# Reading a two-helix binder against a DUF2383 domain, edit by edit

What does this target offer a binder? The surface in question is a mixed one: helices and loops together present aromatic rings, a few greasy side chains, and charged groups of both signs. A binder here has to bury the greasy parts and answer the charges at the same time.

The target is a DUF2383 domain-containing protein from Planctomycetota, and the sequence may be one domain of it. The binder is a minibinder of 93 residues.

Target sequence: MTDGATNNKPPLTHVVTNLIRRLGRSLAVYAMQARPWVPYRREELWELLEEIASQHREWAERLGEEITAAGQMIELGPFPSSYTRFHDVSVDFLAIRILDDLRELRSLAEEAERLPGIKPELAAVLTRIRSGLSDQASNLEKALMQAKILTPRTSDSD

Starting binder sequence: MNVEEIEELIAKAYTLIAKISGEIPEEDAEEFEGYNQELVKIRKNIDKESPEKVLEILEKVEKTMKRLGIKNEEFEKRLEKLKRKARELIREN

Predicted structure:
Amino acid sequence: MTDGATNNKPPLTHVVTNLIRRLGRSLAVYAMQARPWVPYRREELWELLEEIASQHREWAERLGEEITAAGQMIELGPFPSSYTRFHDVSVDFLAIRILDDLRELRSLAEEAERLPGIKPELAAVLTRIRSGLSDQASNLEKALMQAKILTPRTSDSD
Amino acid sequence: MNVEEIEELIAKAYTLIAKISGEIPEEDAEEFEGYNQELVKIRKNIDKESPEKVLEILEKVEKTMKRLGIKNEEFEKRLEKLKRKARELIREN
């Protein structure tokens, strides 16, 4: 009946810990520490990215509080090594890449909130984070279109 | 094909072009902004032809710099480095 030797489904804690690390070490958070090239006309875009990064750190903390015993912490680890390929790049390009990261993070949150056996309190936090990531992606995409960094496609879908 | 290296090439090309655009009169900058729009499109659908498309854009950037009389040793050095990287990636296909 039970086949533990062939069960490779990740446990809920593993999935949520991965999301915590992906939020706390997101590309938006990396951008704040790397301080990309930000021309004067991009101050509003930069402020939006700062807000996104701040929210990612807050969400990572909030999720950590939900899944750890009192006095325990989740170690975030290093940023993905692939981020170092984008040192010394414009904020415009980083924002485009951050938009992709937001969509990936949203998908991870969706996966986590649908796991069987999830407690209602954790599910509510995950739903709020997923919804917040959707709003961040929409707001960032709108800002990129208004700045003419992104252009309409023929299908005009994302 | 190494998608990460191609994306890095695009990011650096975009950044160079944005810096050039920011140091020249706005009327001349529009042409460079157009090249960056092409890079955004290439980035959305990276494939085996992408490095050649980036090289073509970099060659247009070089021609436009010469036509407009833009002389900046740092920009020229970075442009040549990016063209060499694009050619390397083309050969790896």

Structures and outcomes alike are computed, not measured: each effect comes from comparing how a structure prediction model rates the interfaces. Whether any of these designs really binds is unknown.

In the starting model, two binder helices do the work. On helix 1, binder Glu7 lies against target Phe86 and pairs with target Arg97, Ala11 and Tyr14 sit at target Phe93, Thr15 reaches the backbone of target Ser90, and Lys19 lies on target Trp37. On helix 2, binder Arg43 pairs with target Asp100, and Gln37 bonds to the backbone of target Lys148. This is the first working design. Each variant is made from the working design of the moment, and replaces it only if it is predicted to be better.

## Glu7→Tyr/Ala18→Trp

Start with helix 1 of the binder. Glu7 packs against target Phe86 and forms a salt bridge with target Arg97. Ala18, further along, only grazes target Trp37. Both edits bring in a large aromatic ring.

Is binding gained or reduced with Glu7→Tyr/Ala18→Trp?

Prediction: reduced, by a large margin. The model finds no arrangement it trusts, so no new contacts can be read. A likely factor is that tyrosine has no negative charge to offer Arg97, though the pair doesn't separate this from the effect of the tryptophan. The working design stays as it was.

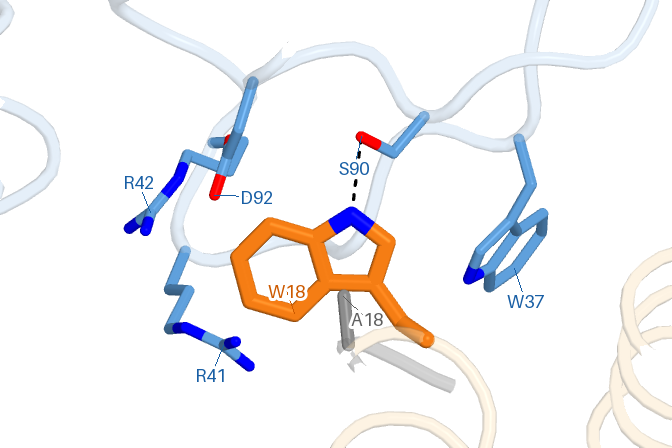
Close-up of Ala18→Trp near target Trp37, Arg41, Arg42, Ser90 and Asp92, with the old side chain gray, the new one orange and the target blue. Only one of the repeated predictions is pictured each time, with dashes for its possible hydrogen bonds; the description keeps to bonds found in a majority of the models.

## Glu8→Asp/Ala11→Glu

Binder Glu8 rests on target Arg85, and binder Ala11 sits against target Phe93. One edit shortens an acid; the other puts an acid where a small methyl group was.

Does Glu8→Asp/Ala11→Glu bring about stronger binding than that of the working design?

Prediction: no, binding weakens greatly. Again there is no reliable pose to inspect. The likelier culprit is Glu11, since a larger, charged side chain suits the ring of Phe93 poorly, but that is an inference from a pair. Neither edit is kept.

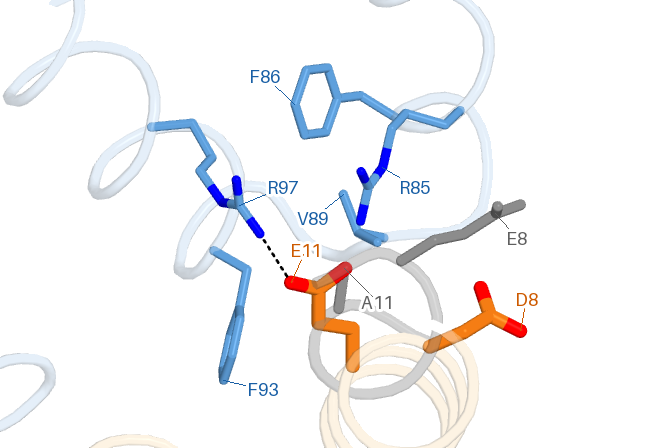
Close-up of Ala11→Glu and Glu8→Asp, with target Arg85, Phe86, Val89, Phe93 and Arg97.

## Glu7→Asp/Lys19→Glu

Return to binder Glu7, with its packing on target Phe86 and its salt bridge to target Arg97. This time the charge stays and the side chain loses one carbon. Lys19, which lies on target Trp37, has its charge reversed.

Does Glu7→Asp/Lys19→Glu strengthen or weaken the complex with the target?

Prediction: it weakens it, and severely. No dependable contacts emerge for either residue. If Asp7 contributes, reach is the natural suspect, because its charge is unchanged. The reversal at position 19 may matter just as much. The working design is still the starting one.

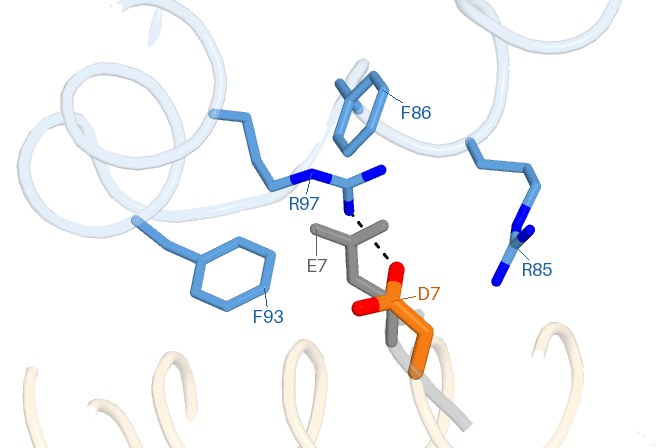
Close-up of Glu7→Asp, with target Arg85, Phe86, Phe93 and Arg97.

## Glu7→Leu/Val40→Ala

What if position 7 becomes purely greasy? Binder Glu7 has the contacts already described. On helix 2, binder Val40 lightly touches target Ile96, Ile149 and Leu150, and alanine would trim it.

Comment on whether Glu7→Leu/Val40→Ala favours or disfavours binding to the target.

Prediction: it strongly disfavours binding. The interface isn't modelled with confidence. Leucine could still lie near Phe86 but can't pair with Arg97, which probably counts against it; the smaller residue at 40 may add to the loss. Both edits are dropped.

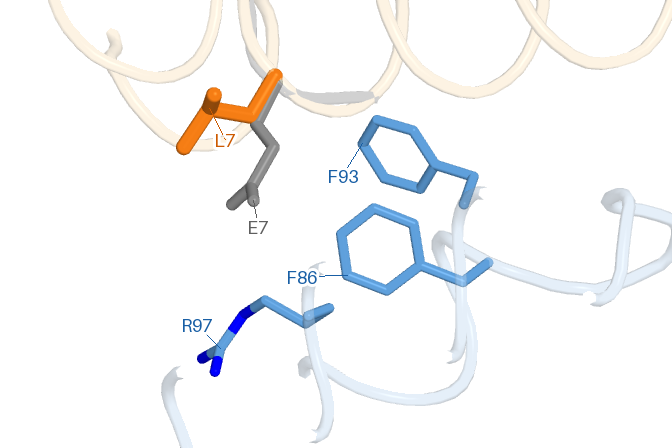
Close-up of Glu7→Leu, the variant laid onto the earlier design's pose, with target Phe86, Phe93 and Arg97.

## Ala18→Ser/Ser21→Glu

Now the far end of helix 1. Binder Ala18 just grazes target Trp37, and binder Ser21 has no steady partner on the target. The edits add a small hydroxyl at 18 and a negative charge at 21.

If the binder carried Ala18→Ser/Ser21→Glu, would its binding to the target get stronger?

Prediction: yes, it would get stronger. Ser18 now packs on Trp37, which may be part of the reason. Glu21 has no steady contact in this model, so its share is unclear. Elsewhere, binder Glu4 comes to rest on target Arg85, and binder Gln37 bonds to target Thr154. Both edits are carried forward, and the working design now has Ser18 and Glu21.

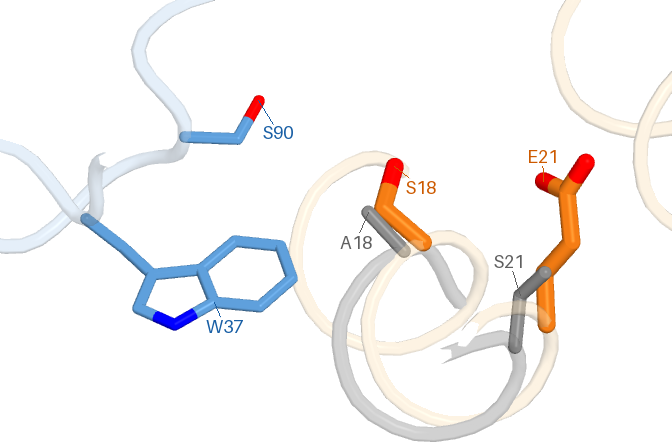
Close-up of Ala18→Ser and Ser21→Glu, with target Trp37 and Ser90.

## Glu4→Asp/Ser18→Ala

Binder Glu4 packs on target Arg85, and binder Ser18 packs on target Trp37. The first edit shortens an acid; the second returns position 18 to alanine.

Is binding gained or reduced with Glu4→Asp/Ser18→Ala?

Prediction: reduced. Asp4 keeps its packing on Arg85 and even gains a salt bridge there, while Ala18 makes only slight contact with target Trp37 and Arg41. Gln37 of the binder trades its hydrogen bond to target Thr154 for packing on Thr151. The thinner contact at Trp37 may outweigh the new salt bridge, although the pair can't prove it. Glu4 and Ser18 remain.

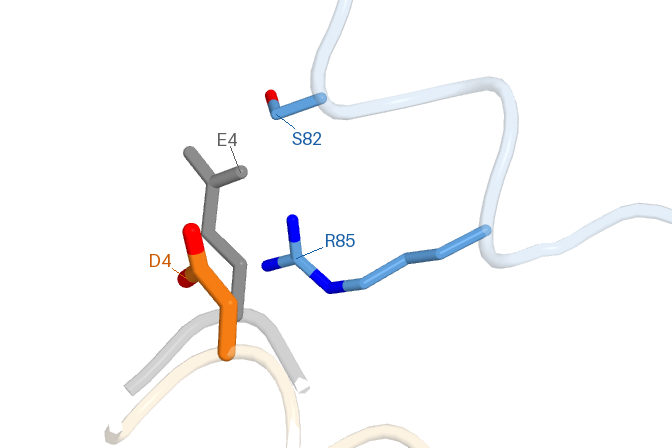
Close-up of Glu4→Asp, with target Ser82 and Arg85.

## Glu33→Ile/Arg43→Met

Turn to helix 2. Binder Glu33 has no steady contact with the target. Binder Arg43 packs on target Phe93 and pairs with target Asp100, yet it also sits close to target Arg97, which carries the same charge.

Does Glu33→Ile/Arg43→Met bring about stronger binding than that of the working design?

Prediction: yes, stronger binding results. Met43 packs on Phe93, Ile96 and Arg97, and binder Lys44 takes up a salt bridge with Asp100. Binder Glu21 now pairs with target Arg41, while Glu4 and Ile10 lose their packing. Removing a like charge beside Arg97 plausibly helps; Ile33 barely meets target Lys148, so its role is open. Both edits join the working design.

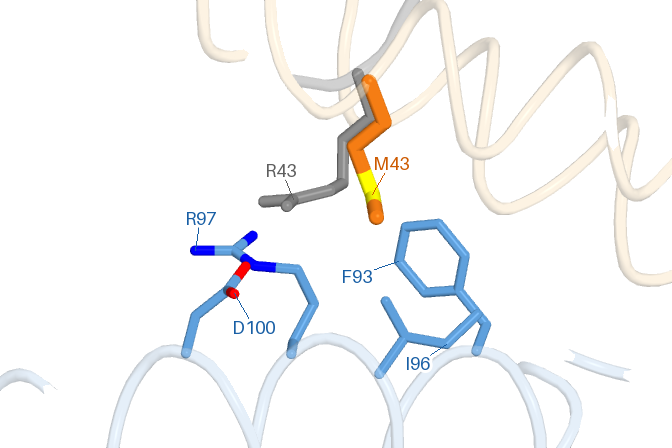
Close-up of Arg43→Met, with target Phe93, Ile96, Arg97 and Asp100.

## Glu7→Leu/Ser18→Gln

In the current model, binder Glu7 pairs with both target Arg85 and Arg97 while packing on target Phe86. Binder Ser18 packs on target Trp37. Leucine is put at 7 again, now with a longer polar side chain at 18.

Does Glu7→Leu/Ser18→Gln strengthen or weaken the complex with the target?

Prediction: it weakens it by a wide margin. The binder shifts to a different pose. Gln18 still packs on Trp37 and adds a hydrogen bond to target Ser90, but Leu7 has only a faint contact with Arg97. Losing the charge at 7 is a reasonable explanation, with the change at 18 not excluded. Nothing is carried forward.

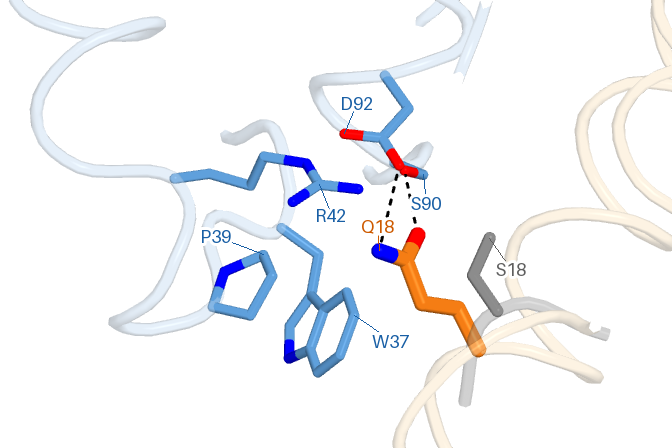
Close-up of Ser18→Gln, with target Trp37, Pro39, Arg42, Ser90 and Asp92.

## Glu7→Gln/Glu21→Asp

Glutamine is nearly the same size as glutamate but neutral, so it asks a sharper question of position 7, where the binder's acid meets target Arg85, Arg97 and Phe86. Meanwhile binder Glu21, paired with target Arg41, is shortened.

Comment on whether Glu7→Gln/Glu21→Asp favours or disfavours binding to the target.

Prediction: it disfavours binding, heavily. The model offers no pose firm enough to interpret. The result fits a need for negative charge at 7, but the shorter acid at 21 could share the blame. Both glutamates stay.

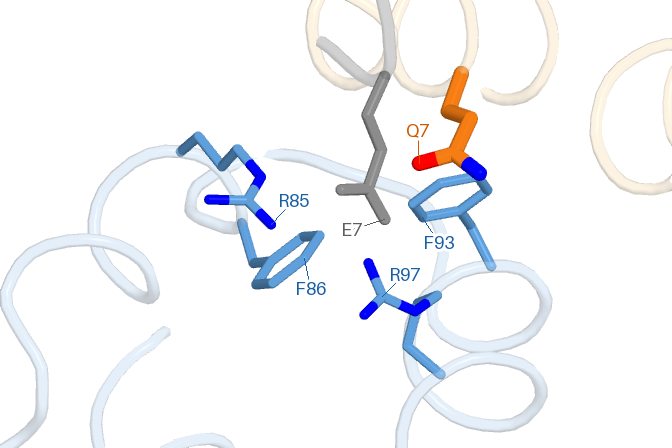
Close-up of Glu7→Gln, the variant laid onto the earlier design's pose, with target Arg85, Phe86, Phe93 and Arg97.

## Glu7→His/Met43→Lys

Two residues that face target Arg97 change together. Binder Glu7 pairs with it and with target Arg85; binder Met43 packs on it and on target Phe93 and Ile96. Histidine replaces the acid, and lysine replaces the greasy chain.

If the binder carried Glu7→His/Met43→Lys, would its binding to the target get stronger?

Prediction: no, it would weaken instead, and by a lot. New contacts can't be assigned with confidence. The edits take away a negative charge and add a positive one near target arginines, so repulsion is a fair inference. Which edit costs more isn't shown. The working design is unchanged.

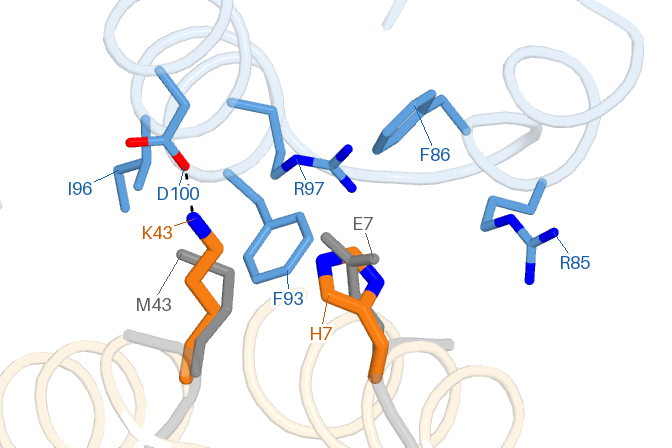
Close-up of Glu7→His and Met43→Lys, with target Arg85, Phe86, Phe93, Ile96, Arg97 and Asp100.

## Ala11→Gln/Lys19→Arg

Binder Ala11 sits on target Phe93, and binder Lys19 on target Trp37. Glutamine is longer and polar; arginine keeps lysine's positive charge but is bulkier.

Is binding gained or reduced with Ala11→Gln/Lys19→Arg?

Prediction: reduced, and the drop is large. The modelled interface is too uncertain to describe. A long polar chain probably fits badly against Phe93, as the glutamate tried there might also have done. Arginine's effect can't be separated out. Ala11 and Lys19 are retained.

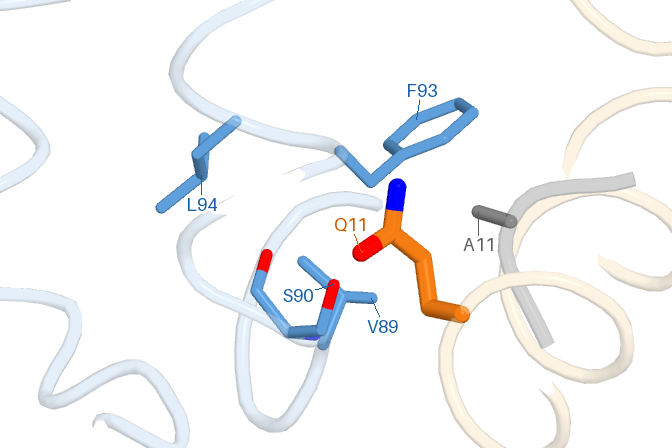
Close-up of Ala11→Gln, the variant laid onto the earlier design's pose, with target Val89, Ser90, Phe93 and Leu94.

## Lys44→Tyr

Here a single edit stands alone. Binder Lys44, on helix 2, forms a salt bridge with target Asp100 but lies close to target Arg103, a like charge.

Does Lys44→Tyr bring about stronger binding than that of the working design?

Prediction: no; binding is about the same. Tyr44 packs on target Ile96 and Asp100 and makes a hydrogen bond to Asp100. The likely reading is a fair trade: a charge pair is given up for packing and a hydrogen bond. With no gain, lysine stays.

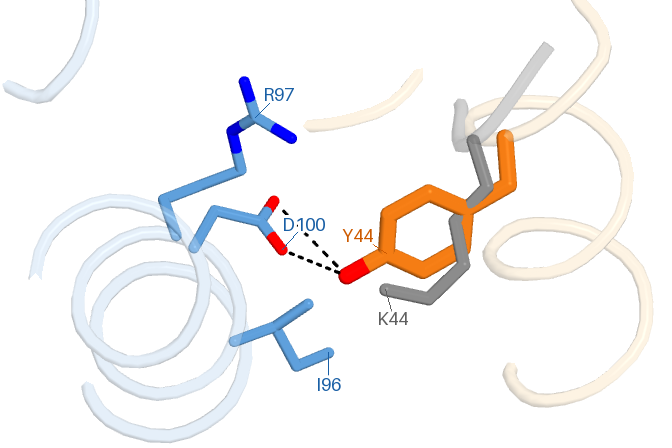
Close-up of Lys44→Tyr, with target Ile96, Arg97 and Asp100.

## Ala11→Val/Tyr14→Arg

Back to the middle of helix 1. Binder Ala11 touches target Phe93, and binder Tyr14 packs on target Asp92, Phe93 and Ile96. Valine is only a little larger than alanine; arginine swaps a ring for a charged chain.

Does Ala11→Val/Tyr14→Arg strengthen or weaken the complex with the target?

Prediction: it weakens it drastically. No trustworthy pose is available. Losing the aromatic ring beside Phe93 and Ile96 is a plausible cause, and added bulk at 11 is another. Both original residues are kept.

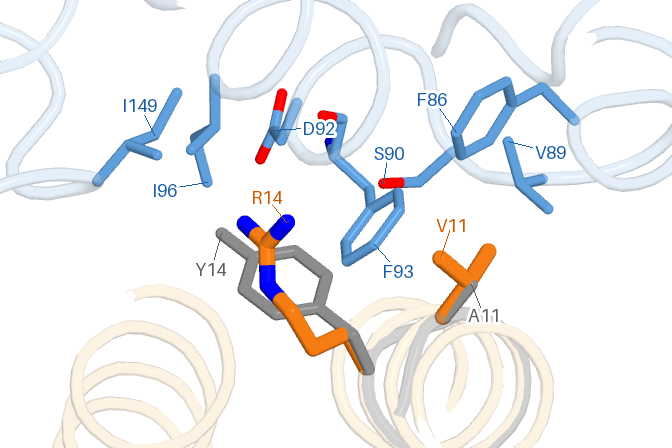
Close-up of Tyr14→Arg and Ala11→Val, the variant laid onto the earlier design's pose, with target Phe86, Val89, Ser90, Asp92, Phe93, Ile96 and Ile149.

## Gly22→Asp

Another single edit, next door to Glu21. Binder Gly22 has no side chain to speak of and barely meets target Arg41.

Comment on whether Gly22→Asp favours or disfavours binding to the target.

Prediction: it favours binding. Asp22 packs on target Trp37 and Arg41 and forms a salt bridge with Arg41. Opposite charges meeting is the simplest explanation, and because nothing else was edited, the gain belongs to this change. Asp22 enters the working design.

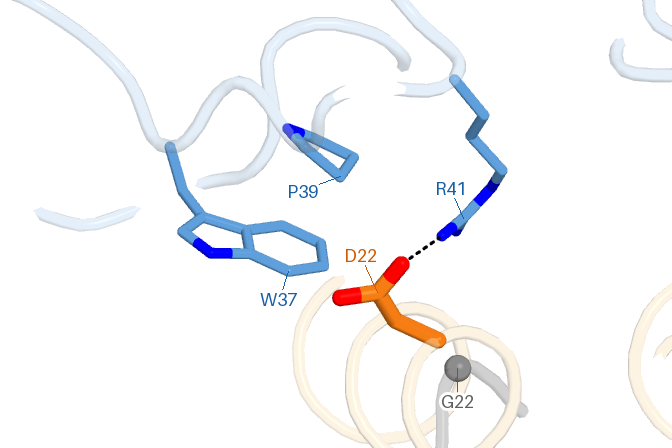
Close-up of Gly22→Asp, with target Trp37, Pro39 and Arg41.

## Glu21→Asp/Val40→Tyr

Binder Glu21 packs on target Arg41 and pairs with it. Binder Val40 packs on target Ile96 and Thr154. One acid is shortened, and valine gives way to a large ring.

If the binder carried Glu21→Asp/Val40→Tyr, would its binding to the target get stronger?

Prediction: no, it would become much weaker. Tyr40 does gain contacts, packing on target Ile96, Arg97 and Asp100 with a hydrogen bond to Asp100. But Asp21 has no steady partner, Ser18 loses its packing on Trp37 and its backbone bond to Arg41, and Tyr14 loses its hydrogen bond to Asp92. The lost contacts around Arg41 may explain the fall, though the two edits remain entangled. Glu21 and Val40 stay.

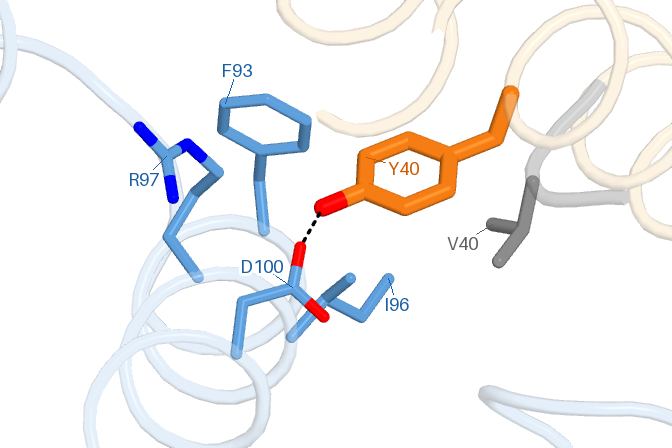
Close-up of Val40→Tyr, the old binder laid onto the new pose, with target Phe93, Ile96, Arg97 and Asp100.

## Glu4→Asp/Ala11→Gly

Binder Glu4 packs on target Arg85, and binder Ala11 on target Phe93. Both side chains become smaller.

Is binding gained or reduced with Glu4→Asp/Ala11→Gly?

Prediction: neither; it's essentially unchanged. Asp4 keeps its packing on Arg85 and adds a salt bridge, and binder Glu7 also comes to pack on Arg85. Gly11 makes only faint contact with target Val89 and Phe93. Gains at Arg85 may offset the loss at Phe93, but the pair can't confirm that. The working design stands.

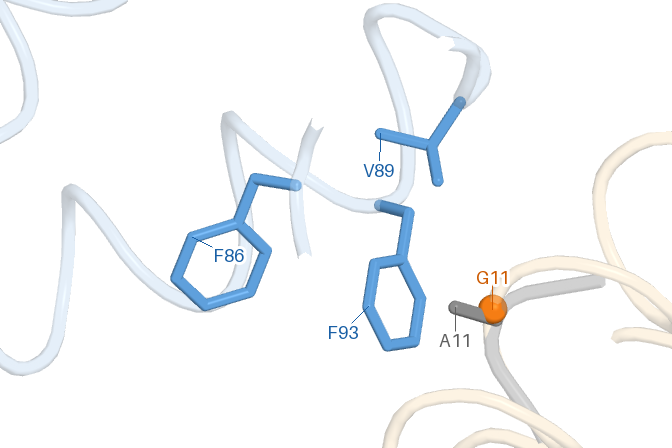
Close-up of Ala11→Gly, with target Phe86, Val89 and Phe93.

## The design that stands at the end

The overall best is the working design with Ala18→Ser, Ser21→Glu, Gly22→Asp, Glu33→Ile and Arg43→Met. It is predicted to be far better than the starting design, with a confidently modelled interface.

Final binder sequence: MNVEEIEELIAKAYTLISKIEDEIPEEDAEEFIGYNQELVKIMKNIDKESPEKVLEILEKVEKTMKRLGIKNEEFEKRLEKLKRKARELIREN

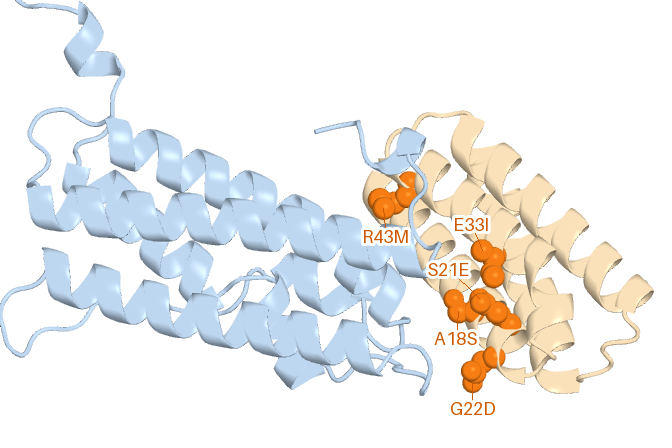
The whole final complex, with the target pale blue, the binder pale orange, and the side chains that differ from the start as orange spheres.

## What this target wants from a binder

What do the predictions favor? First, a glutamate at binder position 7, facing target Arg85, Arg97 and Phe86. Tyrosine, aspartate, leucine, glutamine and histidine all came in variants with large predicted losses. Each had a partner edit, but the pattern suggests that both charge and length matter.

Second, something small at position 11, against target Phe93. Glutamate, glutamine and valine all sat in losing pairs, while glycine sat in a neutral one. Nearby, the predictions favor keeping Tyr14 for its aromatic contact, on the evidence of one paired edit.

Third, acids near target Arg41. Asp22 has the clearest support, since it was tested alone. Glu21 pairs with the same arginine, and both variants that shortened it lost, though never on their own. Ser18 and Lys19 cover target Trp37; serine looks better than alanine at 18, again only from pairs.

On helix 2, position 43 favors an uncharged, greasy side chain such as methionine beside target Arg97, and a positive charge there is best avoided. Position 44 tolerates lysine or tyrosine opposite target Asp100. Val40 is a sensible default, as both alanine and tyrosine appeared in losing pairs.

The broad lesson is to match charge with opposite charge at the arginines, keep the fit against Phe93 small, and not expect a new contact to make up for a lost one.